How can a small protein grip a surface where charged side chains, which are costly to pull out of water, lie beside greasy patches and loops? That is the problem posed by this site on a CENP-V/GFA domain-containing protein from Actinomycetota. Every structure and outcome here is a computational prediction, with no experiment behind it.

The target: MSSPVSLPLTGGCGCGAVRFELDAPPQIAVYCHCTRCRRRSGTNAGASARVDPATFRLVAGEEHLRAWQAEGGLEKVFCGSCGSGVLARRGDDGAVMVVRMGAFDGDPGVRPSAHQYTNYAAVWQPIPDDGLPRYPERMPS

The starting minibinder, 85 residues long: SKAALQKLLNKYKRFAAKLRVKIMRMANGGNSPDYPPDEDVFVFDEEYDAMLAMLGGDNLESLKRIYEMLLMMIRFLEELIAAMQ

This is the structural model for those sequences.
């Protein structure tokens, strides 16, 4: 069941320095259990939403942004003041491809639809029996 | 233009980085200590995927050959851009 969504969607970091708007709901959201997601988020899985970069706008706090990029991955962008993960973007052109589900102020109007990389899931937290498909590796396109 | 060539160079570097990680993971049975899965892979890189499909990148040997080709293209673009200064 989805709630009505008022656009633009808004969000940001925990300290309020970084703020963004999104002119359309995310396209898809996923739980990712890969080792990088677990380490970046500090918990058993990352919950992230794929967005159309054309709908994303950073409205405050560009000077607070810091990034980490592993080889072959997106830039993982966080607030340098409070550490909150916010988004991921392509390193070559800056296109914002991903917004972290926890960064939205309210309900973004989508729910995670799958668990991916379940082969790497934390041994200390079983994946819940939530009816979602589970992919041992990357979910299919 | 120099800016257009730089954009192409950056794209080939992105492709090469993604392909190198894929090769290293395949060579190590999927779970390499140095090359863990990339958490944002559900964000599909359609141009990269199309390149692999077009060039027949379906096994370790073919992926290594594509990687070598990308490195040659990158070096060529770097030399071309440098010559425009």
């Amino acid at each position: 069941m989805s709630s009505p969504v008022s656009l633009p969607l808004t969000g940001g970091c925990g300290c309020g320095a970084v703020r963004f708007e999104l002119d359309a709901p995310p396209q898809i959201a996923v739980y990712c259990h890969c080792t990088r997601c677990r380490r970046r988020s500090g918990t058993n899985a990352g919950a992230s939403a794929r967005v159309d970069p054309a709908t994303f706008r950073l409205v405050a706090g560009e000077e607070h942004l810091r990034a980490w990029q592993a080889e072959g991955g997106l830039e993982k962008v966080f607030c340098g003041s409070c550490g909150s993960g916010v988004l991921a973007r392509r390193g070559d052109d800056g296109a914002v491809m991903v917004v972290r589900m926890g960064a939205f102020d309210g309900d973004p109007g989508v729910r995670p639809s799958a668990h991916q990389y379940t082969n790497y899931a934390a041994v200390w937290q079983p994946i819940p029996d939530d009816g979602l498909p589970r992919y041992p590796e990357r979910m299919p396109s | 233009s120099k800016a257009a060539l730089q954009k192409l160079l950056n794209k080939y570097k992105r492709f090469a980085a993604k392909l190198r990680v894929k090769i290293m993971r395949m060579a190590n049975g999927g779970n390499s200590p140095d090359y863990p899965p990339d958490e944002d892979v559900f964000v599909f890189d359609e141009e990269y995927d199309a390149m692999l499909a077009m060039l027949g990148g379906d096994n370790l040997e073919s992926l290594k050959r594509i990687y070598e080709m990308l490195l040659m293209m990158i070096r060529f673009l770097e030399e071309l851009i440098a010559a425009m200064q």

Each trial edits the parent, meaning the best binder so far, and only an improvement is carried forward.

What is the effect of N31H, at a binder loop residue that rests against target Tyr120? Predicted binding is unaltered. The histidine makes no lasting contact, which suggests that this touch on the tyrosine is worth little.

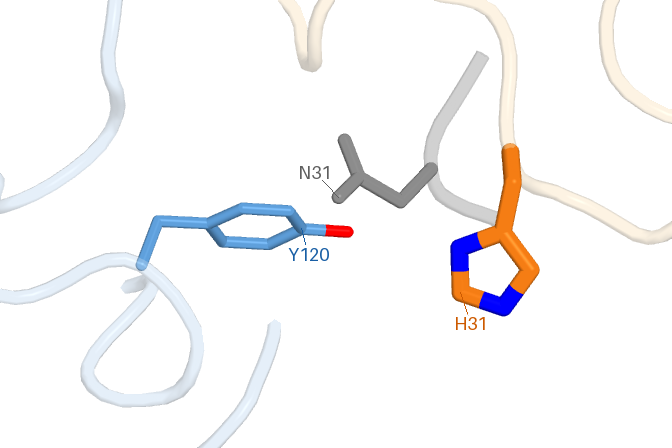
N31H beside target Tyr120, with the old side chain gray, the new one orange and target residues blue. Throughout, dashed lines are the polar contacts of just the one model drawn; the text goes by what most predictions agree on, which may be fewer bonds.

Would you expect R14E to help, given that Arg14, on the binder's first helix, pairs with target Asp92 but presses against the like-charged Arg90? No, modelled engagement seems unaffected. Glu14 hydrogen bonds to target Gln69 and lies against Gly91 and Asp92. Relief from repulsion may offset the lost salt bridge.

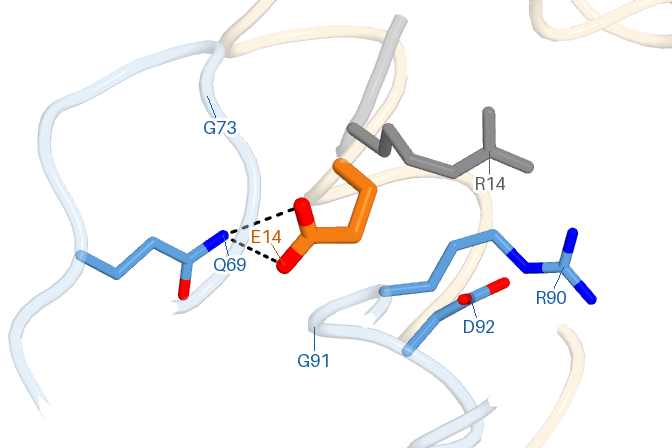
R14E among target Gln69, Arg90, Gly91 and Asp92.

Does D49Y do anything, when Asp49 on the binder's second helix only grazes target Arg138? Not really, it is predicted to be neutral. Tyrosine also just brushes that arginine, so the position seems too peripheral for either charge or ring to count.

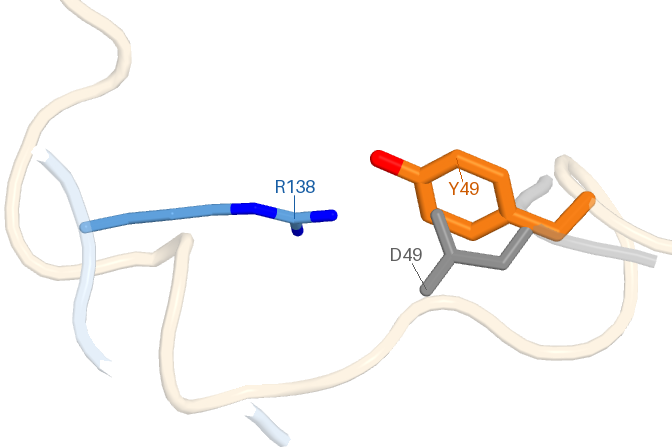
D49Y near target Arg138.

Would D40N give a better binder? The binder's loop residue Asp40 touches target Leu74 and forms salt bridges with Lys76 and Arg100. The prediction is an equivalent binder. Asn40 gives up both bridges but hydrogen bonds to the backbone of target Gly72 and meets Gly73 and Leu74, which may compensate.

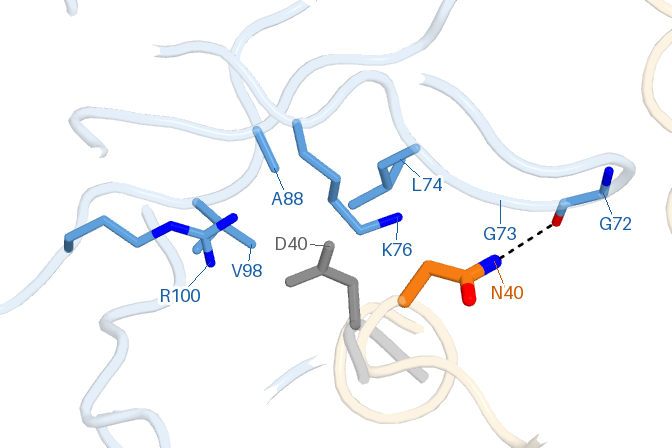
D40N with target Gly72, Gly73, Leu74, Lys76 and Arg100.

Does G30E compromise recognition, where the backbone of binder Gly30 hydrogen bonds to target Tyr120? No, computed recognition is unaffected. Glu30 keeps that bond and its side chain finds no partner, probably leaving little to gain or lose.

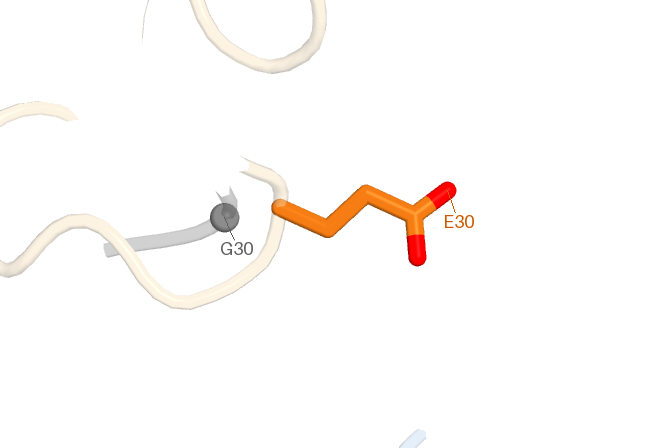
G30E, with no target residue near enough to draw.

Is V41L likely to improve, impair or maintain binding? In the binder's loop, Val41 sits against target Tyr117 and Arg138. The edit is expected to maintain binding. Leu41 trades that packing for a backbone hydrogen bond to Arg138, and the extra hydrocarbon appears to bring no advantage.

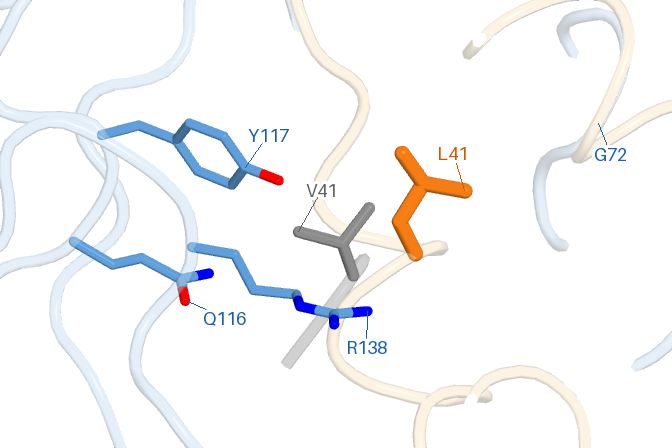
V41L with target Gly72, Gln116, Tyr117 and Arg138.

How does N10L affect binding, at a spot on the binder's first helix that leans on target Asp92? Modelled binding is unchanged. Leucine leans on the same residue, so this contact apparently has no need of an amide.

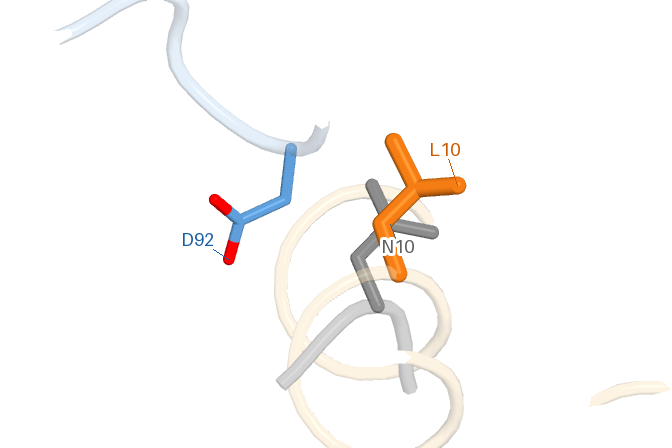
N10L beside target Asp92.

Should E68T help, when Glu68 on the binder's third helix has no stable contact with the target? No, predicted engagement stays about the same. Threonine has none either, consistent with a position outside the interface.

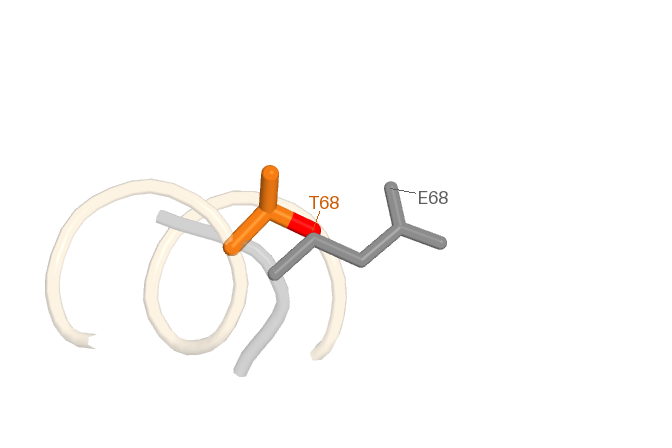
E68T, with no target residue within drawing range.

Does F44Y make any difference, where the binder's loop residue Phe44 lies against target Arg138 and Ser141? Not really, the computed effect is neutral. Tyr44 keeps both contacts and adds hydrogen bonds to the backbone of target Met139, Pro140 and Ser141. These may merely replace bonds to water.

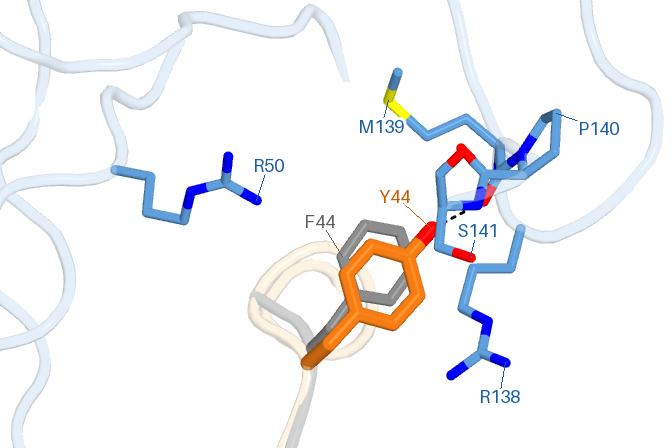
F44Y with target Arg138, Met139, Pro140 and Ser141.

Would ordering R20H get you a better binder, when Arg20 on the binder's first helix touches target Glu71 and forms a salt bridge with it? Yes, it is predicted to be better, and it becomes the parent. His20 stays against Glu71, now with a hydrogen bond. Elsewhere, binder Asp40 leaves target Lys76 and meets Cys37, while binder Phe42 reaches target Arg138. The shorter side chain may let the binder settle differently, though the contacts do not single out a cause.

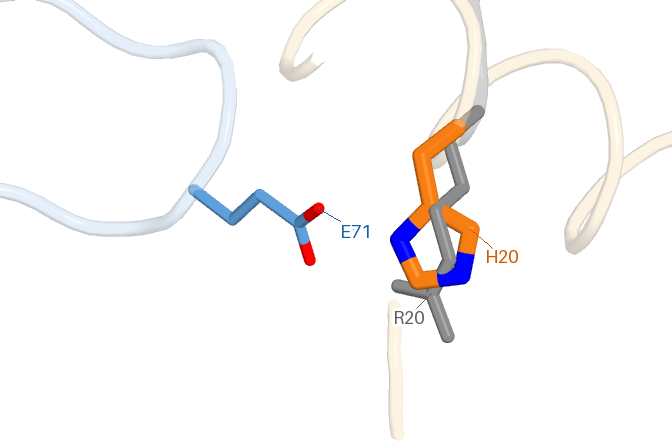
R20H beside target Glu71.

Does V21R compromise recognition, given that binder Val21, next along the helix, also rests on target Glu71? Yes, predicted recognition suffers badly, and the edit is dropped. No reliable bound arrangement emerges, so there are no new contacts to read. Arginine may be too long or too costly to bury here, despite the nearby acid.

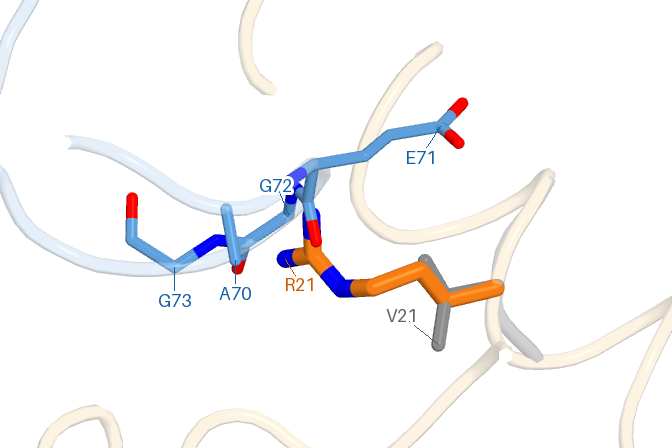
V21R laid onto the parent's pose, with target Ala70, Glu71, Gly72 and Gly73.

Does N31H improve, impair or maintain binding in the His20 parent, where binder Asn31 still touches target Tyr120? It likely maintains it, by prediction. This time histidine keeps the contact. A similar outcome with and without that contact again suggests it matters little.

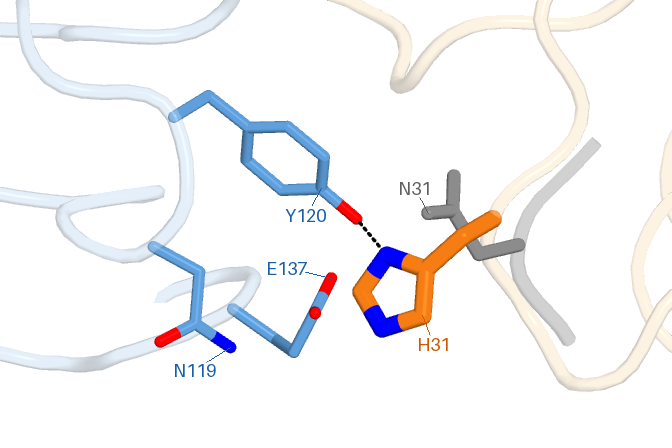
N31H with target Asn119, Tyr120 and Glu137.

What is the effect of F42W? The binder's loop residue Phe42 contacts target Arg138 and Ser141, and its backbone hydrogen bonds to Arg50. Computed binding is essentially unaltered. Trp42 lies against target Arg50 and Arg138 without that bond, while binder Asp40 swaps a salt bridge with target Arg40 for one with Lys76. The loop seems to accommodate the larger ring through offsetting changes.

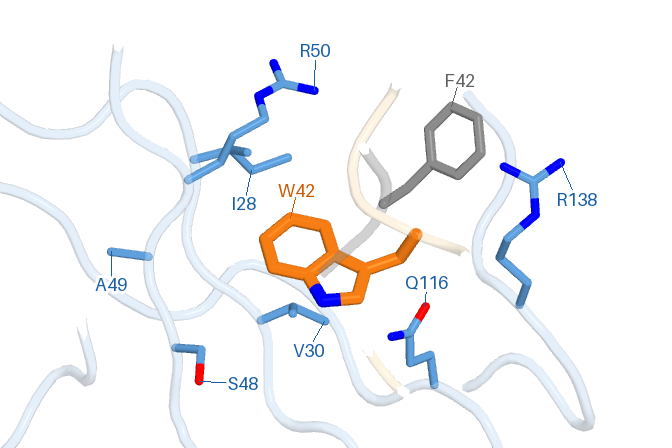
F42W among target Ile28, Val30, Arg50 and Arg138.

Would you expect R25A to help, when Arg25 on the binder's first helix only skims target Tyr120? No, it is predicted to hinder engagement, so arginine stays. Ala25 makes no persistent contact, and binder Asp40 loses its hold on target Cys37 and Gln116, as does binder Val41 on target Val30. So faint an original contact hardly explains the loss. Arginine may steady the loop or attract target Glu137, its partner in the starting design.

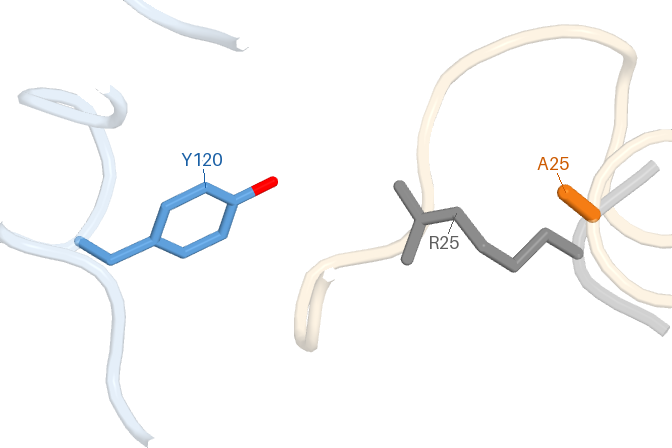
R25A near target Tyr120.

Does V41S do anything, now that binder Val41 nestles against target Val30, Arg50 and Val98? Not really, it is modelled as neutral. Ser41 instead hydrogen bonds to target Tyr117 and touches Arg138, and neighbouring loop contacts shift. The polar bond may roughly repay the lost greasy packing.

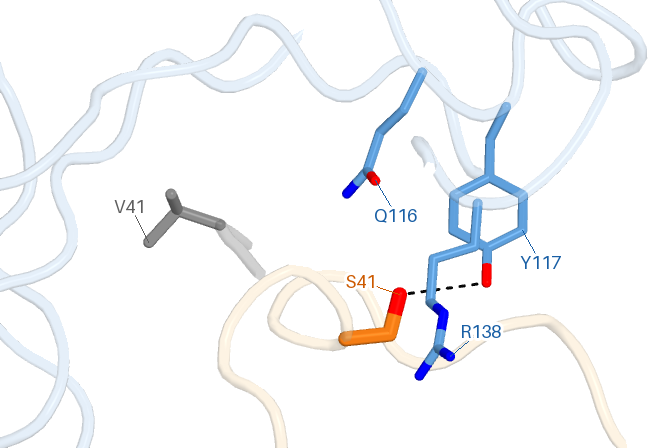
V41S with target Gln116, Tyr117 and Arg138, the parent laid onto the new pose.

Would V41D, replacing the same valine against target Val30, Arg50 and Val98, give a better binder? Yes, the prediction is a far better binder, and the edit is kept. Asp41 lies against target Tyr117 and Arg138, hydrogen bonding to the first and, through its own backbone, to the second. Binder Asp38 gains a salt bridge to target Arg36, and binder Glu39 meets target Cys32 and Cys37, although binder Asp40 loses several contacts.

Serine also bonds to Tyr117, and leucine in the earlier parent makes the backbone bond, each without predicted benefit. Aspartate's advantage may therefore come from making both bonds together, or from placing negative charge near Arg138, though no salt bridge appears between them.

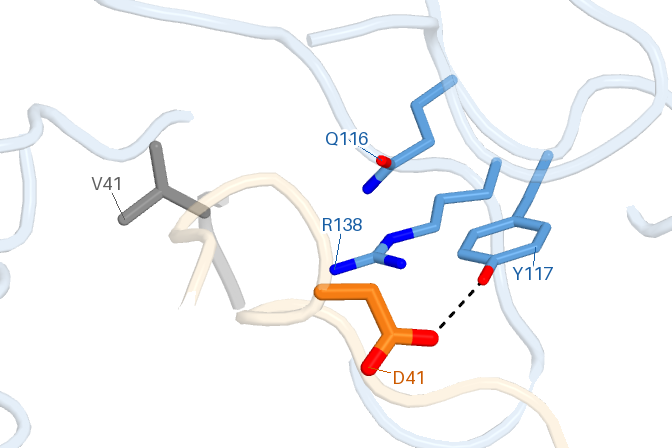
V41D with target Gln116, Tyr117 and Arg138, the parent laid onto the new pose.

The best design in the series is R20H+V41D, predicted to bind far better than the start: SKAALQKLLNKYKRFAAKLHVKIMRMANGGNSPDYPPDEDDFVFDEEYDAMLAMLGGDNLESLKRIYEMLLMMIRFLEELIAAMQ

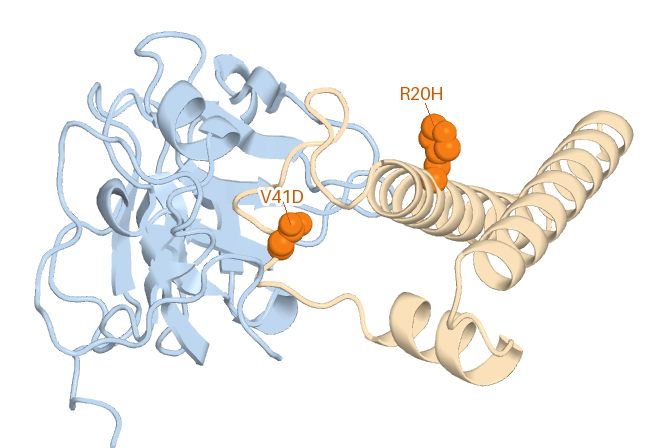
The final complex, with the target pale blue, the binder pale orange and the side chains changed by R20H+V41D as orange spheres.

What does this target want from a binder? The predictions favor a loop with an acidic stretch followed by a hydrophobic one. Binder Asp38, Glu39 and Asp40 pair with target Arg36, Arg40, Lys76 and Arg100, though position 40 tolerates asparagine. At binder position 41, facing target Tyr117 and Arg138, aspartate is favored over valine or serine, and leucine offers no gain. Binder Phe42 and Val43 cover a patch including target Ile28, Val30, Met97 and Val98, while binder Phe44 meets the end of the target chain. Larger aromatics at 42 and 44 are tolerated without benefit in the parents tried.

On the binder's first helix, the predictions favor histidine over arginine at 20 and a compact valine at 21, both against target Glu71. They argue against putting arginine at 21, and against trimming binder Arg25 to alanine, however little it seems to touch.